Researcher: The target is a bacterial OmpR/PhoB-type domain-containing protein: MELSPKEFRLLWCLARRAGEIVSRETLLEELWDDTEFVDDNTLTVNVARVRRRLEELGLDGVIETKRGQGYRLNAGWGE

The starting antibody Fv, numbered sequentially along each chain, is: VH: EVQLVESGGGLVKPGGSLKLSCAASGFTFSDSAMSWVRQTPEKRLEWVAMIKAIDGTTYYPDSVKGRFTISRDNAKNTLYLQMSSLRSEDTAMYYCARTRRKSGFRYWGQGTLVTVSS VL: DIQMTQSPASQSASLGESVTITCLASQTISNQLAWYQQKPGKSPQLLIYAASNLADGVPSRFSGSGSGTKFSFKISSLQAEDFVSYYCQQLKTRPFTFGGGTKLEIK

Co-folded model of the target and the binder:
Amino acid sequence: MELSPKEFRLLWCLARRAGEIVSRETLLEELWDDTEFVDDNTLTVNVARVRRRLEELGLDGVIETKRGQGYRLNAGWGE
Amino acid sequence: EVQLVESGGGLVKPGGSLKLSCAASGFTFSDSAMSWVRQTPEKRLEWVAMIKAIDGTTYYPDSVKGRFTISRDNAKNTLYLQMSSLRSEDTAMYYCARTRRKSGFRYWGQGTLVTVSS
Amino acid sequence: DIQMTQSPASQSASLGESVTITCLASQTISNQLAWYQQKPGKSPQLLIYAASNLADGVPSRFSGSGSGTKFSFKISSLQAEDFVSYYCQQLKTRPFTFGGGTKLEIK
């Protein structure tokens, strides 16, 4: 099962900053483009989809939600 | 306290080059998309460059594309604008600003003046 | 490119009056519009974002409205410090174009 372009870019942004919290505002600004609009709901949906795809590969808990701050891709498995 | 401080402006002849710098403090520069915006002597504002925070993608309007290059050094908290093949219509006050589509450009520097004249 | 037509280019008014400034976009920009104030010799300062939201620290006499292609910016009960320049900017599509500006002058 393949990631959509938005799902792939989201994962890539988190991976470039693995171990760091990336704020929702930063992700929204980074993922936005001229032809598509990314809002808070779209970000939430895509994070859930990426999590689900990683879980299908046996990679549980790899994306952490830091409520009020943003998201973090763990450098290792499960925090 | 957020500060953006531009430098490197000056007088340059047509066809010349100039590199502007913007020193940032008081916010997480490495997480911020950044822009350059210029204001002409007629007081018209024009966005002229943007660089994304994470993937480093750059964008320019057609008026400066191929002549201007935006870049950043996150270790030094510094934004740059390399300008080449300068024309008289590039004369303006150049501001750096933090780019936010949803919440507007909240942080601006004080500007640095570029004058392109024979 | 999205053209932003700002009117009027200049406006005279007295202390205590209200004024309205308009920006028209050549295509829909949803609510992706900001308003800036610029005092002489200073950089622009954000007043309103997303068409109608007051930026932190901005007095409540400033307001914005509109969506799509037509946007209004209003200053109620003008103070002496309000007689400066104002600009709109669309943030929907690059290049992020500005309106031509409005200079507000005291009668």
């Amino acid at each position: 099962m393949e990631l959509s372009p938005k799902e792939f870019r989201l994962l890539w942004c988190l991976a470039r900053r693995a171990g760091e919290i990336v704020s929702r505002e930063t992700l929204l600004e980074e993922l936005w483009d001229d032809t598509e609009f990314v809002d808070d709901n779209t970000l939430t949906v895509n994070v859930a989809r990426v999590r689900r795809r990683l879980e299908e590969l046996g990679l549980d808990g790899v994306i952490e939600t830091k409520r009020g701050q943003g998201y973090r891709l763990n450098a290792g498995w499960g925090e | 306290e957020v500060q953006l401080v531009e430098s490197g402006g000056g007088l340059v002849k047509p066809g010349g080059s100039l590199k502007l710098s913007c020193a940032a403090s008081g916010f997480t520069f490495s997480d911020s998309a950044m822009s350059w915006v210029r204001q002409t002597p007629e007081k018209r504002l024009e966005w002229v460059a943007m660089i994304k925070a994470i993937d480093g993608t750059t964008y320019y309007p057609d008026s400066v594309k191929g002549r201007f290059t935006i870049s950043r050094d996150n270790a030094k908290n510094t934004l740059y604008l390399q300008m080449s093949s300068l024309r008289s219509e590039d004369t303006a006050m150049y501001y750096c600003a933090r780019t936010r589509r949803k919440s507007g450009f909240r942080y601006w520097g004080q500007g640095t003046l570029v004058t392109v004249s024979s | 490119d999205i053209q932003m037509t700002q009117s009027p280019a200049s406006q005279s008014a007295s202390l205590g009056e209200s004024v309205t400034i308009t920006c028209l976009a050549s295509q829909t920009i949803s609510n992706q519009l900001a308003w800036y104030q610029q005092k002489p010799g200073k950089s622009p300062q954000l007043l309103i974002y997303a068409a109608s939201n007051l930026a932190d620290g901005v007095p409540s006499r400033f307001s914005g409205s509109g969506s799509g292609t037509k946007f209004s910016f209003k200053i109620s009960s003008l103070q002496a410090e309000d007689f400066v320049s104002y600009y709109c900017q669309q943030l929907k599509t690059r290049p992020f174009t500005f309106g031509g500006g409005t200079k507000l002058e005291i009668k």

Modeller: Every structure and outcome here is a computed prediction, not a laboratory measurement.

Researcher: What does heavy A53L+R98G do?

Modeller: It is predicted to be severely damaging. Heavy Ala53 in CDR-H2 makes backbone hydrogen bonds to target Arg17 and Glu30, while heavy Arg98 in CDR-H3 has no consistent target partner. The mutant cannot be placed reliably, so its contacts cannot tell us which replacement is responsible.

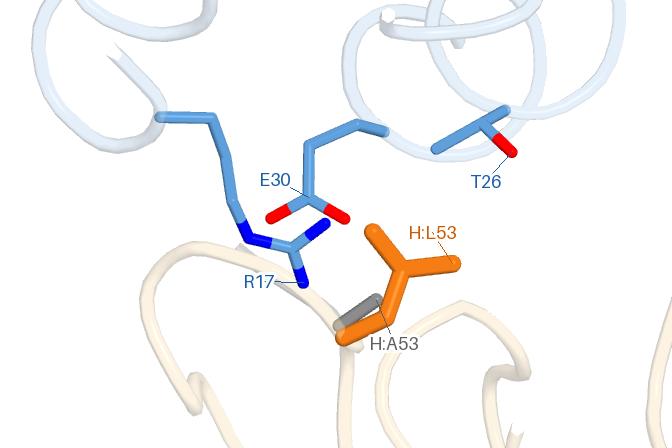
Heavy A53L is shown with the old side chain gray, the new one orange, and target Arg17, Thr26 and Glu30 blue. Throughout, dashed lines are the polar contacts of just the one model drawn; only those that persist from model to model count as bonds in the text.

Researcher: And heavy D55I+R100K, from the starting design?

Modeller: This mutant is more likely to bind, by the model, and becomes the best design so far. Heavy Asp55 in CDR-H2 forms a salt bridge with target Arg9 but sits near the negative target Glu30. Isoleucine gives up that bridge, keeps the backbone bond to Glu30, and packs against target Cys13 as well as Trp12. Trading repulsion for nonpolar contact plausibly helps. At heavy 100 in CDR-H3, lysine pairs with target Glu25 as arginine does. Both replacements carry forward.

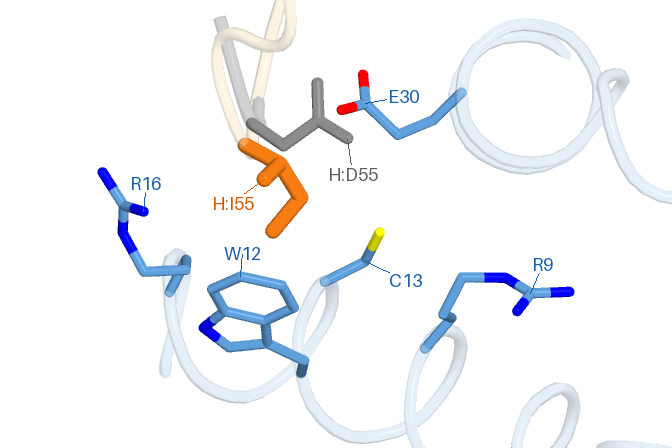
Heavy D55I is shown with target Arg9, Trp12, Cys13 and Glu30.

Researcher: How does heavy D31E+Y59W compare with that?

Modeller: It is expected to hurt. In CDR-H1, heavy Asp31 pairs with target Arg17, whereas the longer glutamate only grazes target Ile21, Ser23 and Thr26. In CDR-H2, tryptophan loses heavy Tyr59's hydrogen bond to target Asp33. Either replacement could be responsible, and neither is kept.

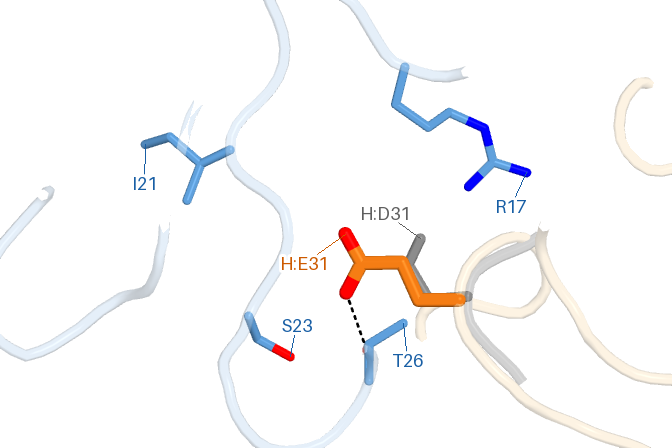
Heavy D31E is shown with target Arg17, Ile21, Ser23 and Thr26.

Researcher: What about heavy G56K+Y59F?

Modeller: The pair is predicted to be tolerated, leaving the best design so far unchanged. Heavy 56 in CDR-H2 only brushes target Glu30 as either glycine or lysine. Heavy Phe59 keeps the ring but lacks the hydroxyl that bonds to target Asp33, suggesting that this bond is dispensable.

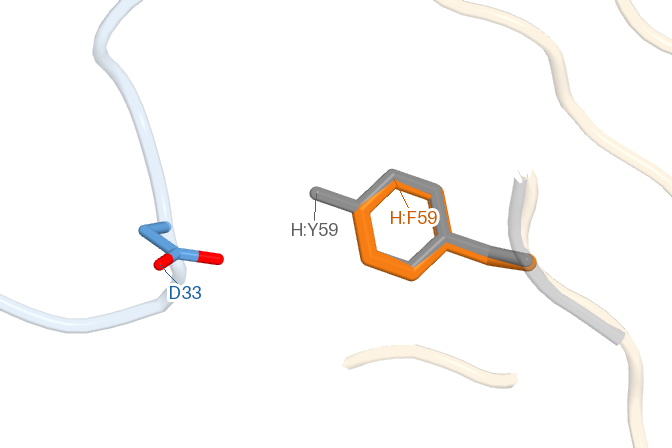
Heavy Y59F is shown with target Asp33.

Researcher: What happens with heavy I55D + light F96Y?

Modeller: The model rates it less likely to bind. Heavy Asp55 regains the bridge to target Arg9, but loses the packing against target Trp12 and Cys13 and puts negative charge back beside target Glu30. Light 96 in CDR-L3 makes no lasting target contact either way, so the heavy replacement seems the likelier cause.

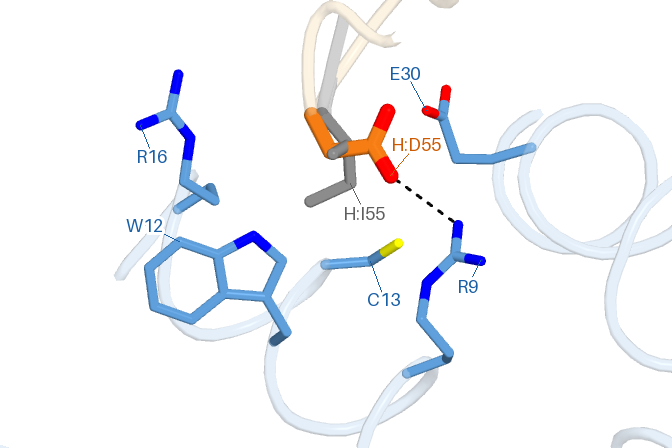
Heavy I55D is shown with target Arg9, Trp12, Cys13 and Glu30.

Researcher: And heavy S30G+K52T?

Modeller: Little change is expected, and it is not adopted. Heavy 30 in CDR-H1 bonds to target Arg17 through its backbone, which glycine preserves. Heavy Lys52 in CDR-H2 lies against target Glu30 and bonds to its backbone; threonine also hydrogen-bonds to that residue, which may be enough.

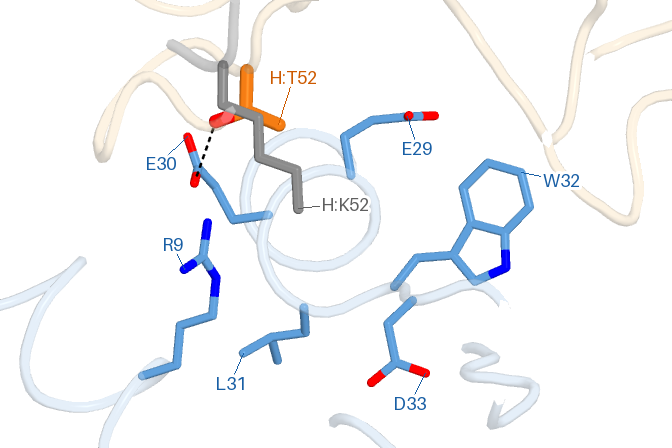
Heavy K52T is shown with target Arg9, Glu30 and Trp32.

Researcher: What does heavy K52R do?

Modeller: It is predicted to be damaging. Arginine keeps lysine's contacts with target Glu30 and adds a bond to the backbone of target Trp32, but brings its positive charge near target Arg9. Heavy Ile55 also loses contact with target Trp12. The bulkier charged group may fit this spot poorly.

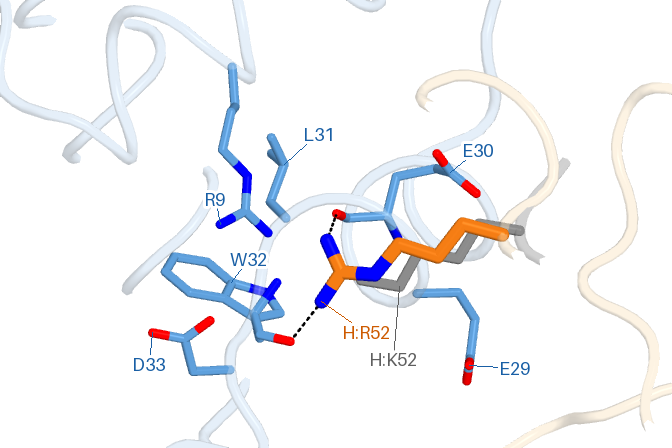
Heavy K52R is shown with target Arg9, Glu30 and Trp32.

Researcher: What about heavy K100R alone?

Modeller: The prediction is neutral, so lysine stays. Both side chains rest against target Glu25 and form a salt bridge with it. Since undoing R100K makes little difference, the earlier gain appears to come from heavy D55I.

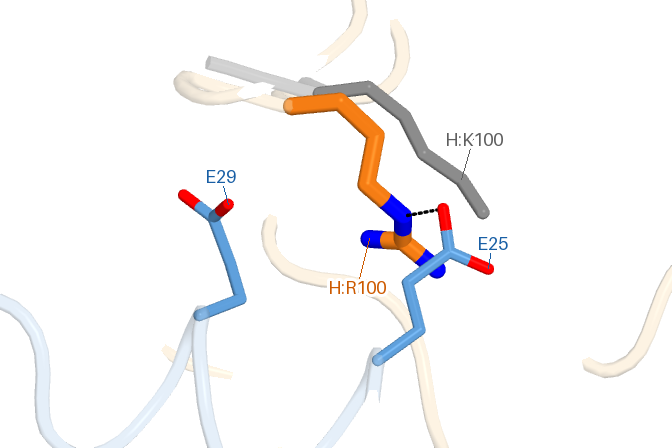
Heavy K100R is shown with target Glu25 and Glu29.

Researcher: How does heavy D31H fare?

Modeller: It is about as likely to bind, by the model, and aspartate stays. Histidine gives up the bridge to target Arg17 but hydrogen-bonds to target Glu20, packs against target Val22 and bonds through its backbone to target Thr26. These contacts may offset the loss.

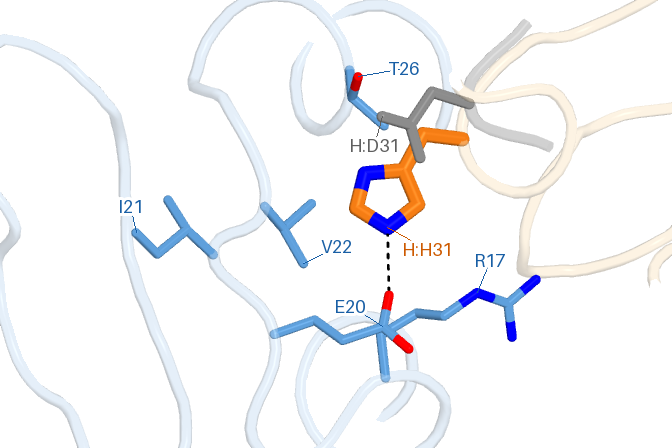
Heavy D31H is shown with target Arg17, Glu20, Val22 and Thr26.

Researcher: And heavy I54M+Y59V?

Modeller: This combination is expected to hurt. Heavy Ile54 in CDR-H2 nestles among target Cys13, Arg16, Arg17, Thr26 and Glu30. Methionine reaches target Val22 but leaves Arg16 and Thr26, while heavy Val59 loses touch with target Asp33. The cost could lie in losing isoleucine's branched shape, tyrosine's ring, or both.

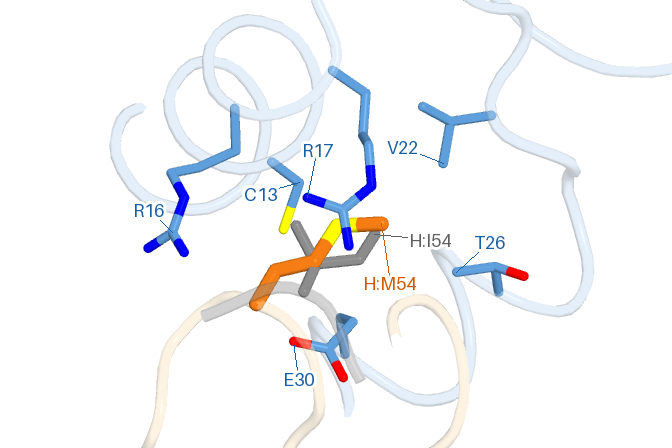
Heavy I54M is shown with target Cys13, Arg16, Arg17, Val22, Thr26 and Glu30.

Researcher: What comes of heavy R101Y?

Modeller: By the model, binding becomes less likely. Heavy Arg101 in CDR-H3 lies against target Trp32 and bonds through its backbone to target Glu29. Tyrosine keeps both, adding packing against target Leu28 and Glu29 and a bond to the backbone of target Val38. The contacts do not explain the decline.

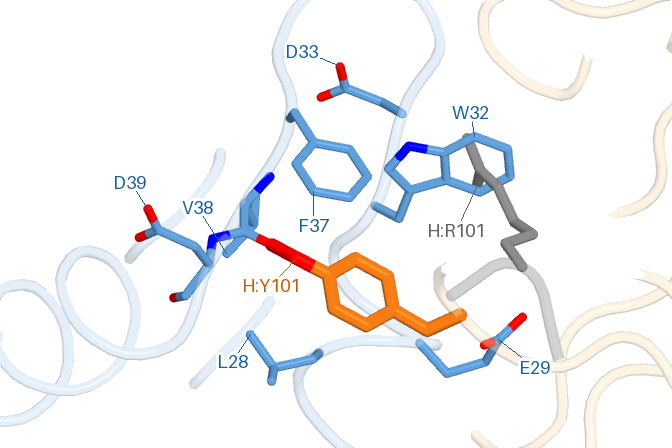
Heavy R101Y is shown with target Leu28, Glu29, Trp32 and Val38.

Researcher: And heavy T99H+K102L, in the same loop?

Modeller: It is predicted to be tolerated, without a gain to carry forward. Heavy 99 only skims target Glu29 either way. Heavy Lys102 has faint contacts with target Glu29, Trp32 and Val38, whereas leucine settles against the nonpolar target Leu28 and Phe37. That added packing brings the pair no evident benefit.

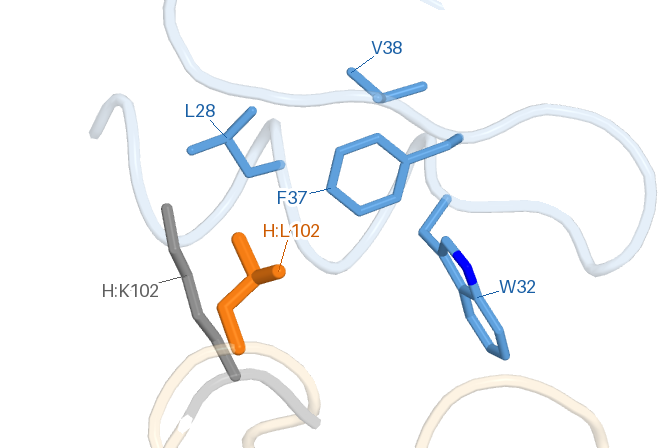
Heavy K102L is shown with target Leu28, Trp32, Phe37 and Val38.

Researcher: What about heavy T57D?

Modeller: It is predicted to be advantageous and joins the best design so far. Heavy Thr57 in CDR-H2 has no regular partner, but aspartate forms a salt bridge with target Arg9. This plausibly restores the pairing lost at heavy 55 without the repulsion from target Glu30. Elsewhere, heavy Ile55 now packs against Arg9, heavy Arg101 pairs with target Asp34, and the backbone of heavy Asp31 bonds to target Thr26.

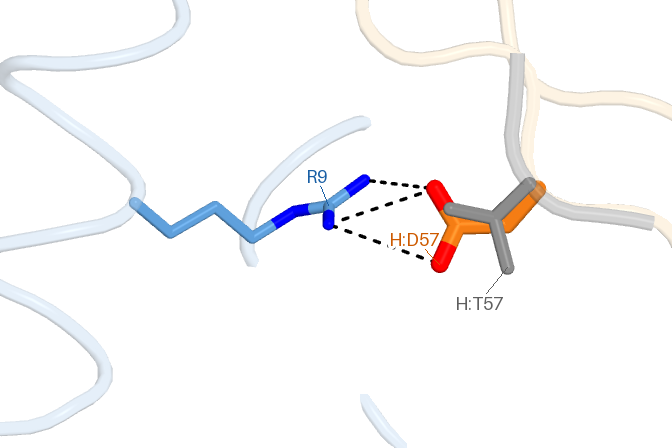
Heavy T57D is shown with target Arg9.

Researcher: How does heavy D57R+K100R compare with that?

Modeller: It is expected to hurt. Heavy Arg57 turns the bridge with target Arg9 into a meeting of like charges. Heavy Arg100 keeps its bridge to target Glu25 and is neutral alone in the earlier mutant, so the charge reversal is the probable cause.

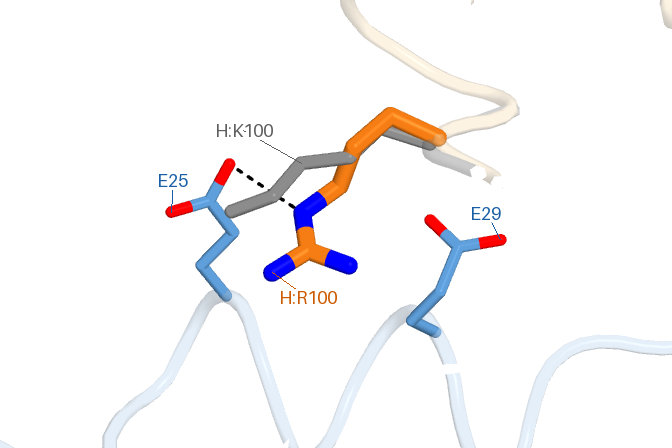
Heavy K100R is shown with target Glu25 and Glu29.

Researcher: And heavy A33H + light T93Y?

Modeller: The model makes this mutant less likely to bind. Heavy Ala33 in CDR-H1 hardly reaches target Glu29; histidine bonds to its backbone and presses against it and target Glu30. Meanwhile, heavy Asp31 loses its bond to target Thr26, and heavy Lys52 and Lys100 lose packing, perhaps through crowding. Light 93 in CDR-L3 touches target Asp34 either way. The two effects cannot be separated.

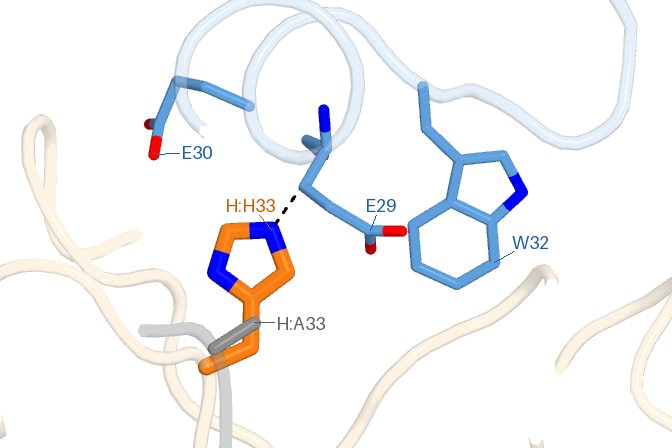
Heavy A33H is shown with target Glu29, Glu30 and Trp32.

Researcher: Which design is best overall?

Modeller: Heavy D55I+T57D+R100K, with the light chain unchanged. By the model, it is far more likely to bind than the start, with moderate confidence in its interface. Its sequence is: VH: EVQLVESGGGLVKPGGSLKLSCAASGFTFSDSAMSWVRQTPEKRLEWVAMIKAIIGDTYYPDSVKGRFTISRDNAKNTLYLQMSSLRSEDTAMYYCARTKRKSGFRYWGQGTLVTVSS VL: DIQMTQSPASQSASLGESVTITCLASQTISNQLAWYQQKPGKSPQLLIYAASNLADGVPSRFSGSGSGTKFSFKISSLQAEDFVSYYCQQLKTRPFTFGGGTKLEIK

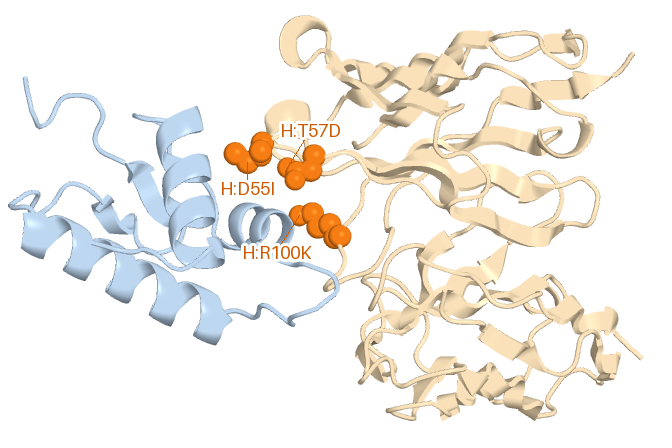
The final complex is shown with the target pale blue, the binder pale orange, and the side chains of heavy D55I+T57D+R100K as orange spheres.

Researcher: What does this target want from a binder?

Modeller: The predictions favor a CDR-H2 with branched nonpolar side chains at heavy 54 and 55, against the target helix bearing Trp12 and Cys13, and an acid at heavy 57 facing target Arg9. Lysine or arginine at heavy 100 serves target Glu25, and heavy 31 accepts aspartate or histidine. Heavy Arg101 and light Arg94 pair with target Asp34, heavy Lys102 pairs with target Asp40, and light Gln32 lies against target Trp32 and Phe37.

They disfavor aspartate at heavy 55 beside target Glu30, arginine at heavy 52 or 57 near target Arg9, and tyrosine at heavy 101. Well-placed charges appear to matter more here than simply adding contacts.